Designing a nanobody against a bacteriophage head decoration protein

Target, the head decoration protein: MTSKETFTHYQPLGNSDPAHTATAPGGLSAKAPAMTPLMLDTSTRKLVAWDGTTDGAAVGILAVDADQTSTTLTYYKSGTFRYEDVLWPEAASDETKKRTAFAGTAISIV

Starting nanobody, numbered sequentially rather than by an antibody scheme: EVQLVESGGGLVQAGGSLRLSCVASGIILEYHKMAWYRQPPGNERDWVATIVDGYTVEADSVKGRFTVSRDNAKNTLYLQMNSLEPEDTATYYCWDANLEIWGQGTLVTVSS

The predicted pose of the binder on its target:
Amino acid sequence: MTSKETFTHYQPLGNSDPAHTATAPGGLSAKAPAMTPLMLDTSTRKLVAWDGTTDGAAVGILAVDADQTSTTLTYYKSGTFRYEDVLWPEAASDETKKRTAFAGTAISIV
Amino acid sequence: EVQLVESGGGLVQAGGSLRLSCVASGIILEYHKMAWYRQPPGNERDWVATIVDGYTVEADSVKGRFTVSRDNAKNTLYLQMNSLEPEDTATYYCWDANLEIWGQGTLVTVSS
């Protein structure tokens, strides 16, 4: 089943480095749109929305809209993304922390 | 050919210090996003620290105890580990995020 063109053609900006996706167990507590930063929950080891405050804790960017019923999440593990295109959580007020949120990944924020 | 070679691991008592080195060849380390990971026995690799574009970021579990740095003239990445705890026992890996390549690892064992 192909999705609508509006989602299937989203591409990173700023260079030719292609975004790669992966899947992992999901633990979302609420609906989350694509482009939401993700982290691993320390107790369950499932993907949840990044809390916006833990340094370097983001592990990827949600690739497809999901919610609390999604048992697996598809996410970008690499790629170059524009700062403006990422749906940063409200708790993340520090631009430097947001730009370094993916420090342990092959994701770059430009 | 690109290679990352870690060294400096060994046995150390709790509370002690070690400095790990990762010598890079085939790249100019200054221009790459570089990281340290560790793999505790029987567990997956966990991110430890990253250096990129003059920024350093350390994982919360090691913040204040571990410091990542580099010497661009020697093309070498460092991890200074202080106040070591038994939970820090792991094989430590150097990683180049741009190329997604790993070094061979260096074992750190922290005894109580």

Every structure and every effect on binding here is a computer prediction, not a measurement.

Does threonine in place of the binder's Tyr55, in CDR2, cost any predicted binding?

Result: Yes, some is lost. Neither this design nor the starting one has a reliable pose on the target, so contacts cannot say why.

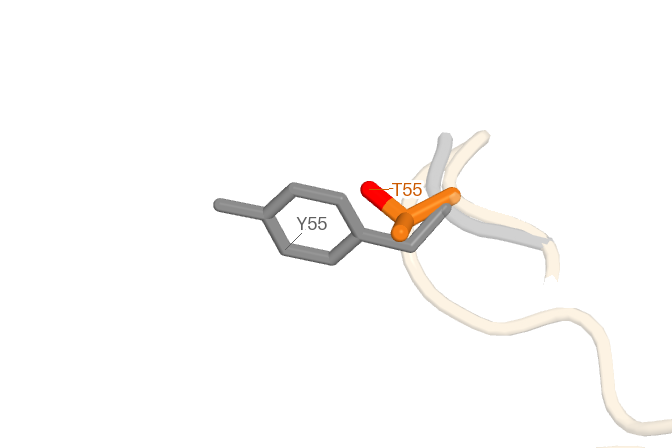
Threonine (orange) in place of Tyr55 (gray), old binder overlaid on the new pose; target residues, blue in close-ups, are too distant to draw. Only one of the repeated predictions is pictured each time, with dashes for its possible hydrogen bonds; the discussion ignores those that don't recur across predictions.

What does isoleucine in place of the binder's Thr50, in CDR2, do to predicted binding?

Result: It weakens it. The side chain loses its hydroxyl, but the placement is too uncertain to tell whether that matters.

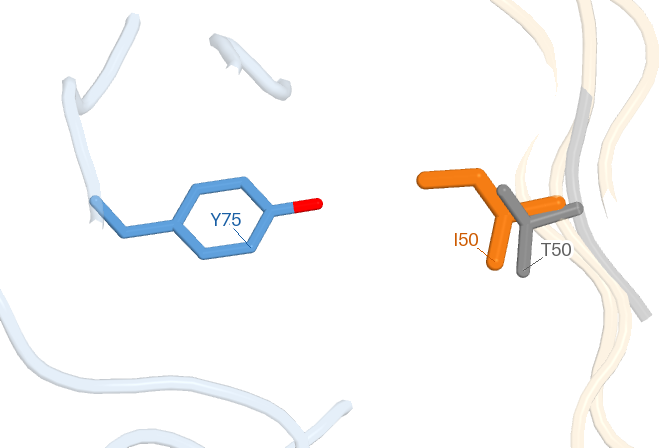
Isoleucine in place of Thr50, old binder overlaid on the new pose, with target Tyr75.

Is tyrosine in place of the binder's Ala97, in CDR3, predicted to be beneficial, detrimental or neutral?

Result: Detrimental. Adding a large ring leaves the pose unsettled.

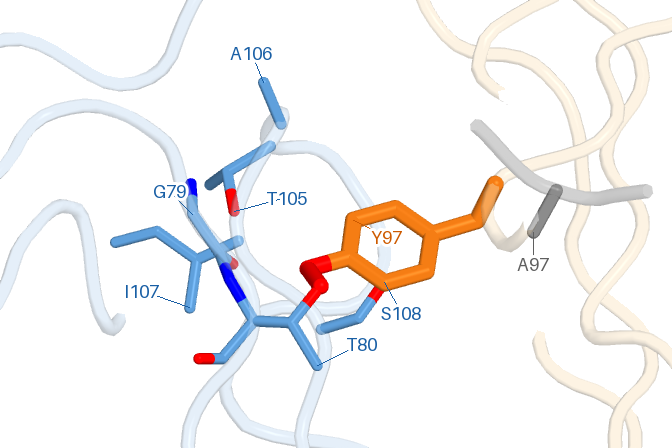
Tyrosine in place of Ala97, with target Thr80 and Thr105 to Ser108.

Does alanine in place of the binder's Val57, in CDR2, cost any predicted binding?

Result: Yes. The smaller side chain offers less nonpolar surface, though no trustworthy pose links that to the loss.

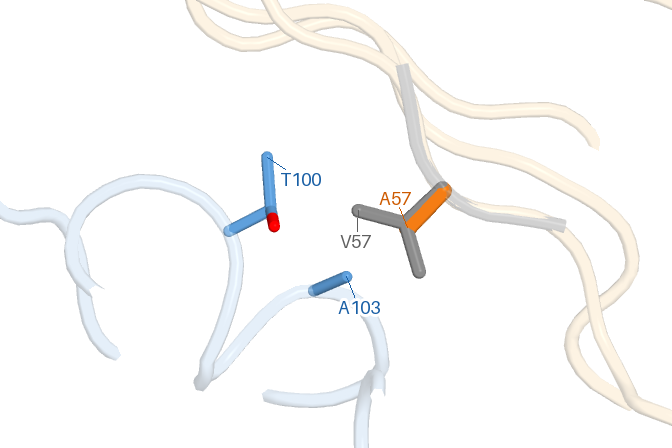
Alanine in place of Val57, old binder overlaid on the new pose, with target Thr100 and Ala103.

What does arginine in place of the binder's Trp95, at the base of CDR3, do to predicted binding?

Result: It weakens it. A flexible, charged chain replaces an aromatic ring, and the docking stays uncertain.

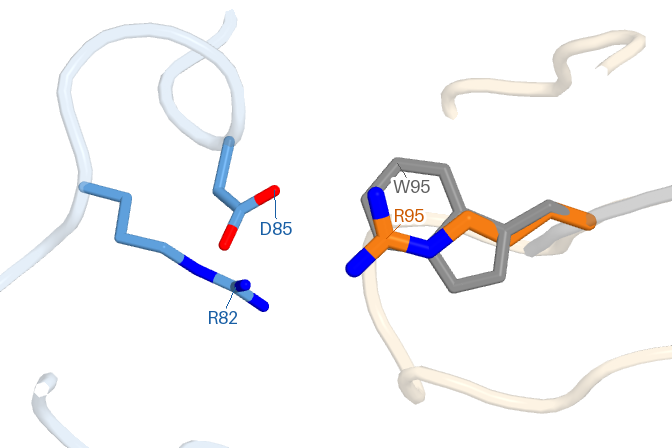
Arginine in place of Trp95, old binder overlaid on the new pose, with target Arg82 and Asp85.

Which label fits the prediction for glutamine in place of the binder's Glu100, in CDR3: beneficial, detrimental or neutral?

Result: Detrimental. The mutation removes a charge at similar size, with no dependable contacts to interpret.

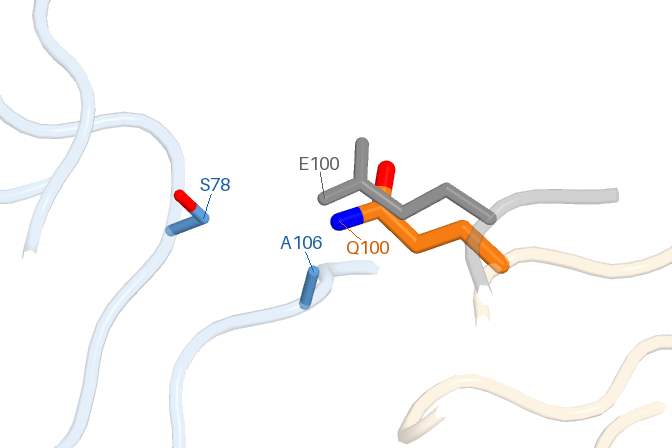
Glutamine in place of Glu100, with target Ser78 and Ala106.

Does tryptophan in place of the binder's Ala97 cost any predicted binding?

Result: Yes. Like tyrosine, it adds bulk without settling the pose. The starting design remains the running best.

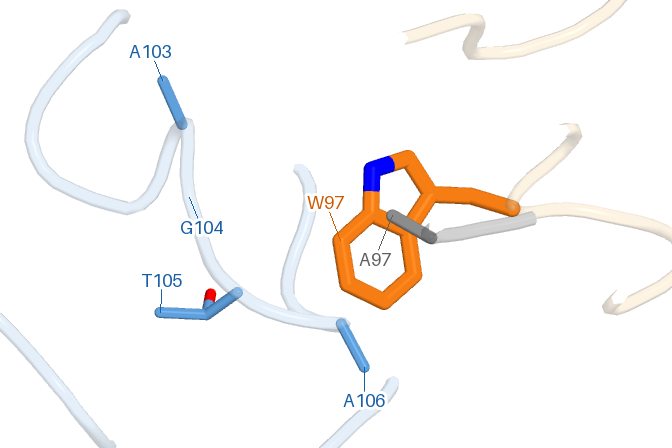
Tryptophan in place of Ala97, with target Ala103 to Ala106.

What does glutamate in place of the binder's Tyr31, in CDR1, do to predicted binding?

Result: It strengthens it, and this design becomes the running best. A pose now emerges, yet Glu31 makes no consistent contact with the target, so the gain is unexplained and may be indirect.

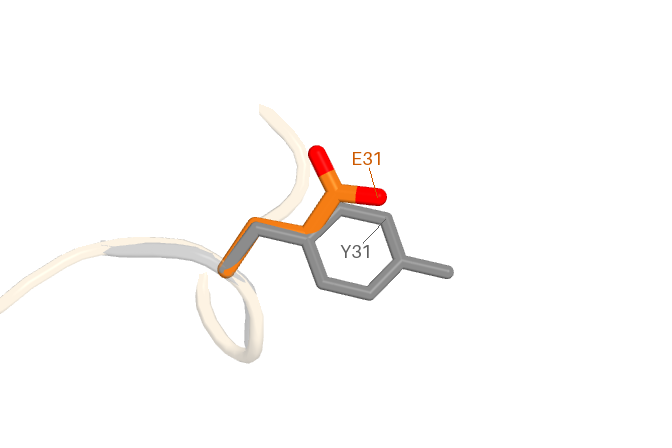
Glutamate in place of Tyr31, old binder overlaid on the new pose, with no target residue near enough to draw.

Is asparagine in place of the binder's Ala97 predicted to be beneficial, detrimental or neutral?

Result: Strongly detrimental. Ala97 grazes target Thr105 and Ala106, whereas asparagine leaves no reliable pose. All three replacements are larger than alanine, which suggests that room here is limited.

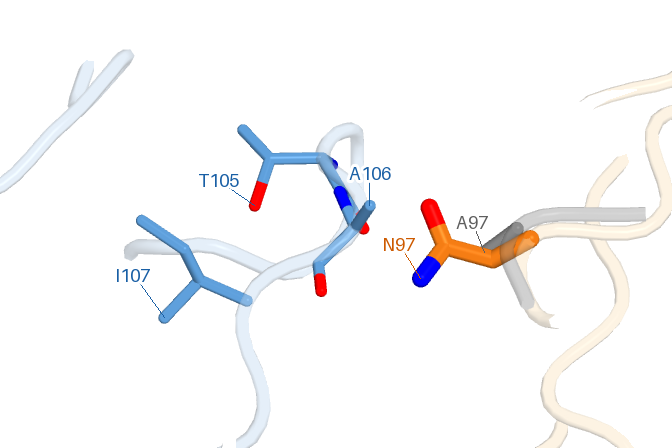
Asparagine in place of Ala97, overlaid on the earlier pose, with target Thr105, Ala106 and Ile107.

Does leucine in place of the binder's Val57 cost any predicted binding?

Result: No, it gains a great deal, and the new running best carries Glu31 and Leu57. Valine rests against target Thr100 alone, while leucine also reaches target Asp55 and Ala103. The pose shifts, bringing binder Tyr55 against target Arg99. Longer nonpolar reach probably helps, consistent with the earlier loss for alanine.

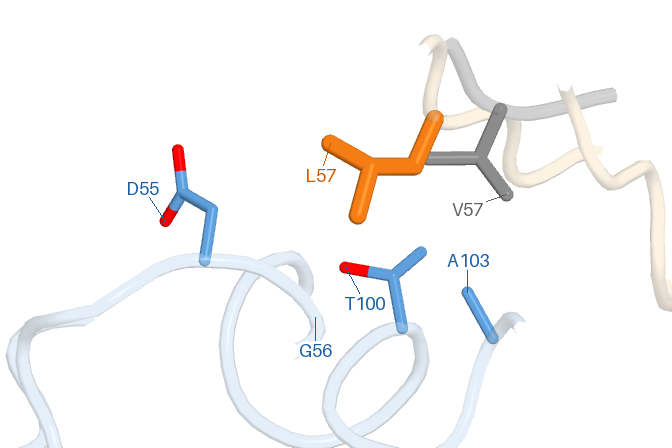
Leucine in place of Val57, with target Asp55, Gly56, Thr100 and Ala103.

What does glutamate in place of the binder's Leu99, in CDR3, do to predicted binding?

Result: It weakens it. Leucine brushes target Gly14, and glutamate finds no lasting partner. So faint a contact explains little.

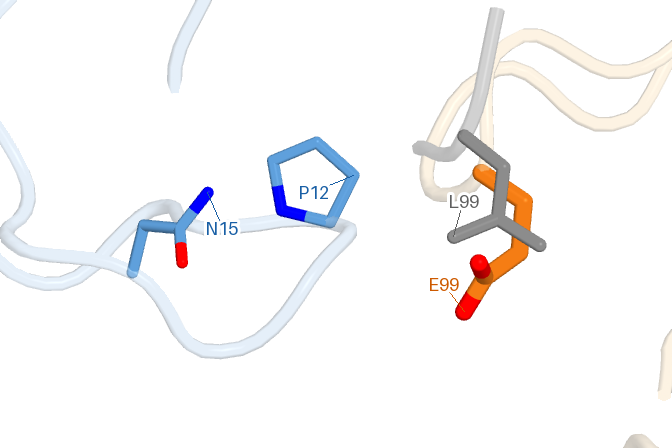
Glutamate in place of Leu99, with target Pro12 and Asn15.

With Glu31 and Leu57 present, is isoleucine in place of the binder's Thr50 predicted to be beneficial, detrimental or neutral?

Result: Beneficial, and Ile50 joins the running best. Threonine lies against target Ala103 and hydrogen-bonds to its backbone. Isoleucine gives up that bond but covers both Ala103 and target Thr100, whose methyl groups suit a nonpolar neighbor.

The pose shifts again, and binder Leu57 leaves Ala103. Binder Lys33 now bonds to that backbone and meets target Ser108, while binder Asp53 forms a salt bridge with target Arg99. The same mutation hurts the starting design, so its value seems to depend on Glu31, Leu57 or both.

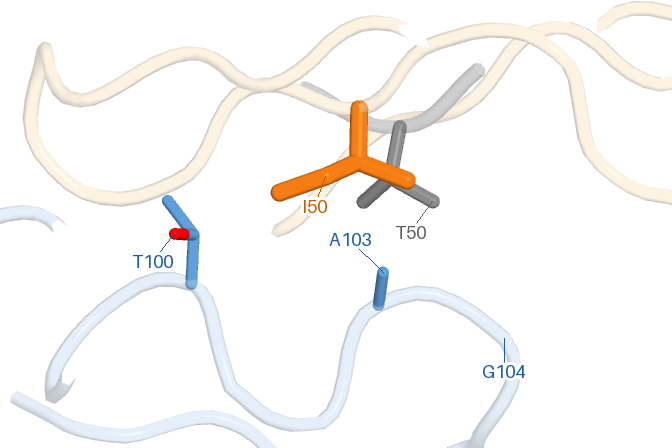
Isoleucine in place of Thr50, with target Thr100, Ala103 and Gly104.

Does valine in place of the binder's Leu57 cost any predicted binding?

Result: Yes, a great deal. Leucine spans target Asp55 and Thr100, and returning to valine leaves the pose uncertain. The extra reach appears to matter even with Ile50 present.

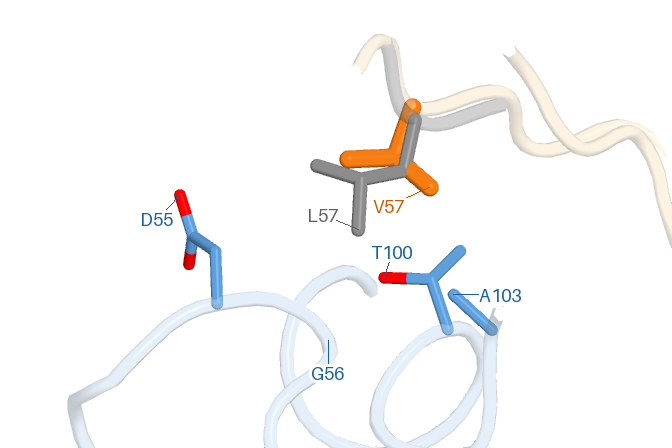
Valine in place of Leu57, overlaid on the earlier pose, with target Asp55, Gly56, Thr100 and Ala103.

What does valine in place of the binder's Tyr55 do to predicted binding?

Result: It weakens it sharply, and no reliable pose remains. Tyrosine lies along a target helix, against Glu95, Thr96 and Arg99, and hydrogen-bonds to Glu95. Valine lacks both the broad ring and the hydroxyl, and either loss could be responsible.

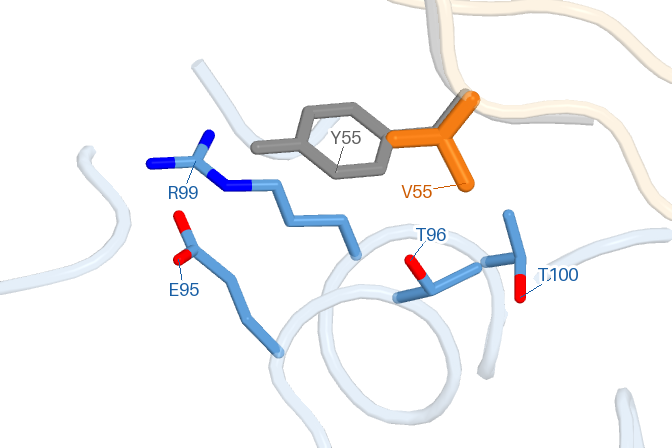
Valine in place of Tyr55, overlaid on the earlier pose, with target Glu95, Thr96, Arg99 and Thr100.

Which label fits the prediction for lysine in place of the binder's Tyr55: beneficial, detrimental or neutral?

Result: Strongly detrimental. Lysine could in principle pair with target Glu95, but the pose becomes unreliable. Taken with threonine and valine, this suggests that neither polarity nor nonpolar surface alone can stand in for tyrosine's hydroxyl-tipped ring.

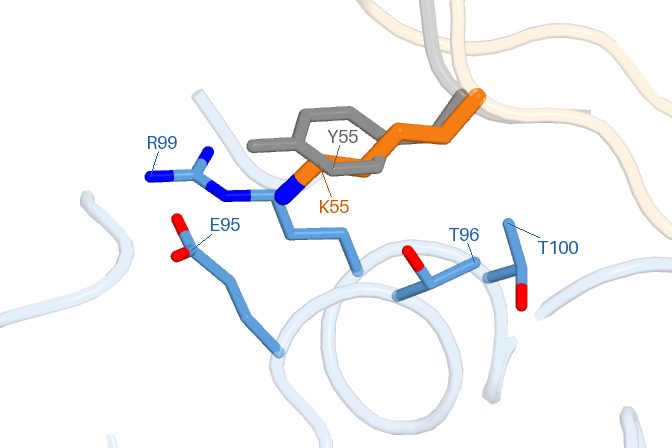
Lysine in place of Tyr55, overlaid on the earlier pose, with target Glu95, Thr96, Arg99 and Thr100.

Does methionine in place of the binder's Val52, in CDR2, cost any predicted binding?

Result: Yes, a large amount. Valine lightly touches target Arg99, Thr100 and Ile109, while methionine gives no settled pose. The longer chain may crowd this spot.

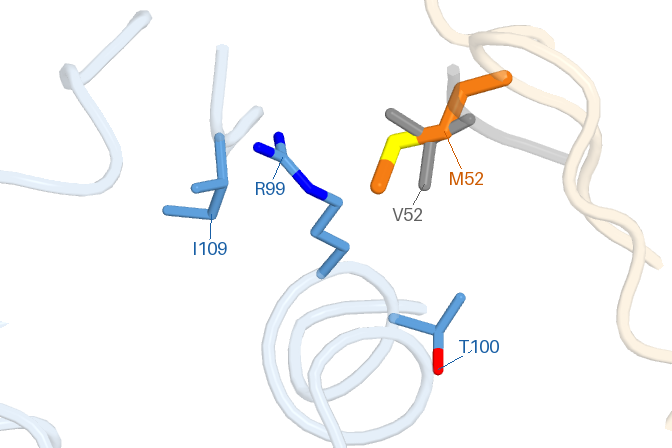
Methionine in place of Val52, with target Arg99, Thr100 and Ile109.

What does phenylalanine in place of the binder's Leu99 do to predicted binding?

Result: It weakens it. Neither side chain keeps a steady contact in this background, but the salt bridge from binder Asp53 to target Arg99 disappears, hinting at an indirect effect.

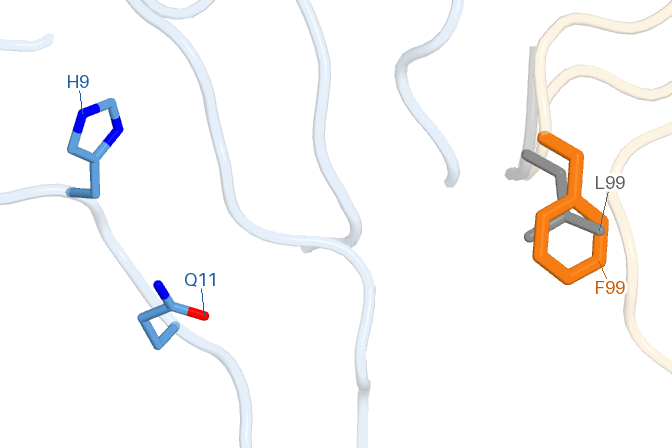
Phenylalanine in place of Leu99, with target His9 and Gln11.

The best design overall carries Glu31, Ile50 and Leu57. It has a confident modelled interface and is predicted to bind far better than the start.

Final sequence: EVQLVESGGGLVQAGGSLRLSCVASGIILEEHKMAWYRQPPGNERDWVAIIVDGYTLEADSVKGRFTVSRDNAKNTLYLQMNSLEPEDTATYYCWDANLEIWGQGTLVTVSS

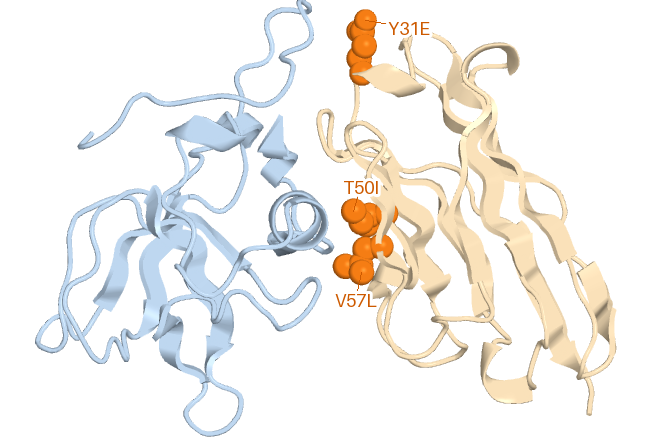
The final complex, target pale blue and binder pale orange, with the mutated side chains as orange spheres.

The predictions favor a binder that covers the target from the Glu95 to Phe102 helical stretch through the following loop to Ser108. CDR2 holds the helix with tyrosine at 55, an aspartate at 53 facing target Arg99, and nonpolar Ile50 and Leu57 against target Thr100. Glu31 is favored too, without a clear structural reason.

Other modelled contacts call for hydrogen-bond donors toward the target's backbone. Binder Lys33 bonds to that of Phe102, Ala103, Thr105 and Ile107, and framework Tyr37 to that of Gly104. Binder Trp47 covers target Ala103 and Gly104, binder Trp95 covers Thr105 and Ala106, and binder Glu100 also rests on Ala106. Binder Asn98 bonds to target Ser108, and binder Lys63 pairs with target Asp55. Of these binder residues, only Trp95 and Glu100 are mutated, both before a pose emerges, so their roles are less certain.

On the binder, the predictions argue against shortening Leu57, enlarging Val52 or Ala97, replacing the ring of Tyr55, and putting glutamate or phenylalanine at 99.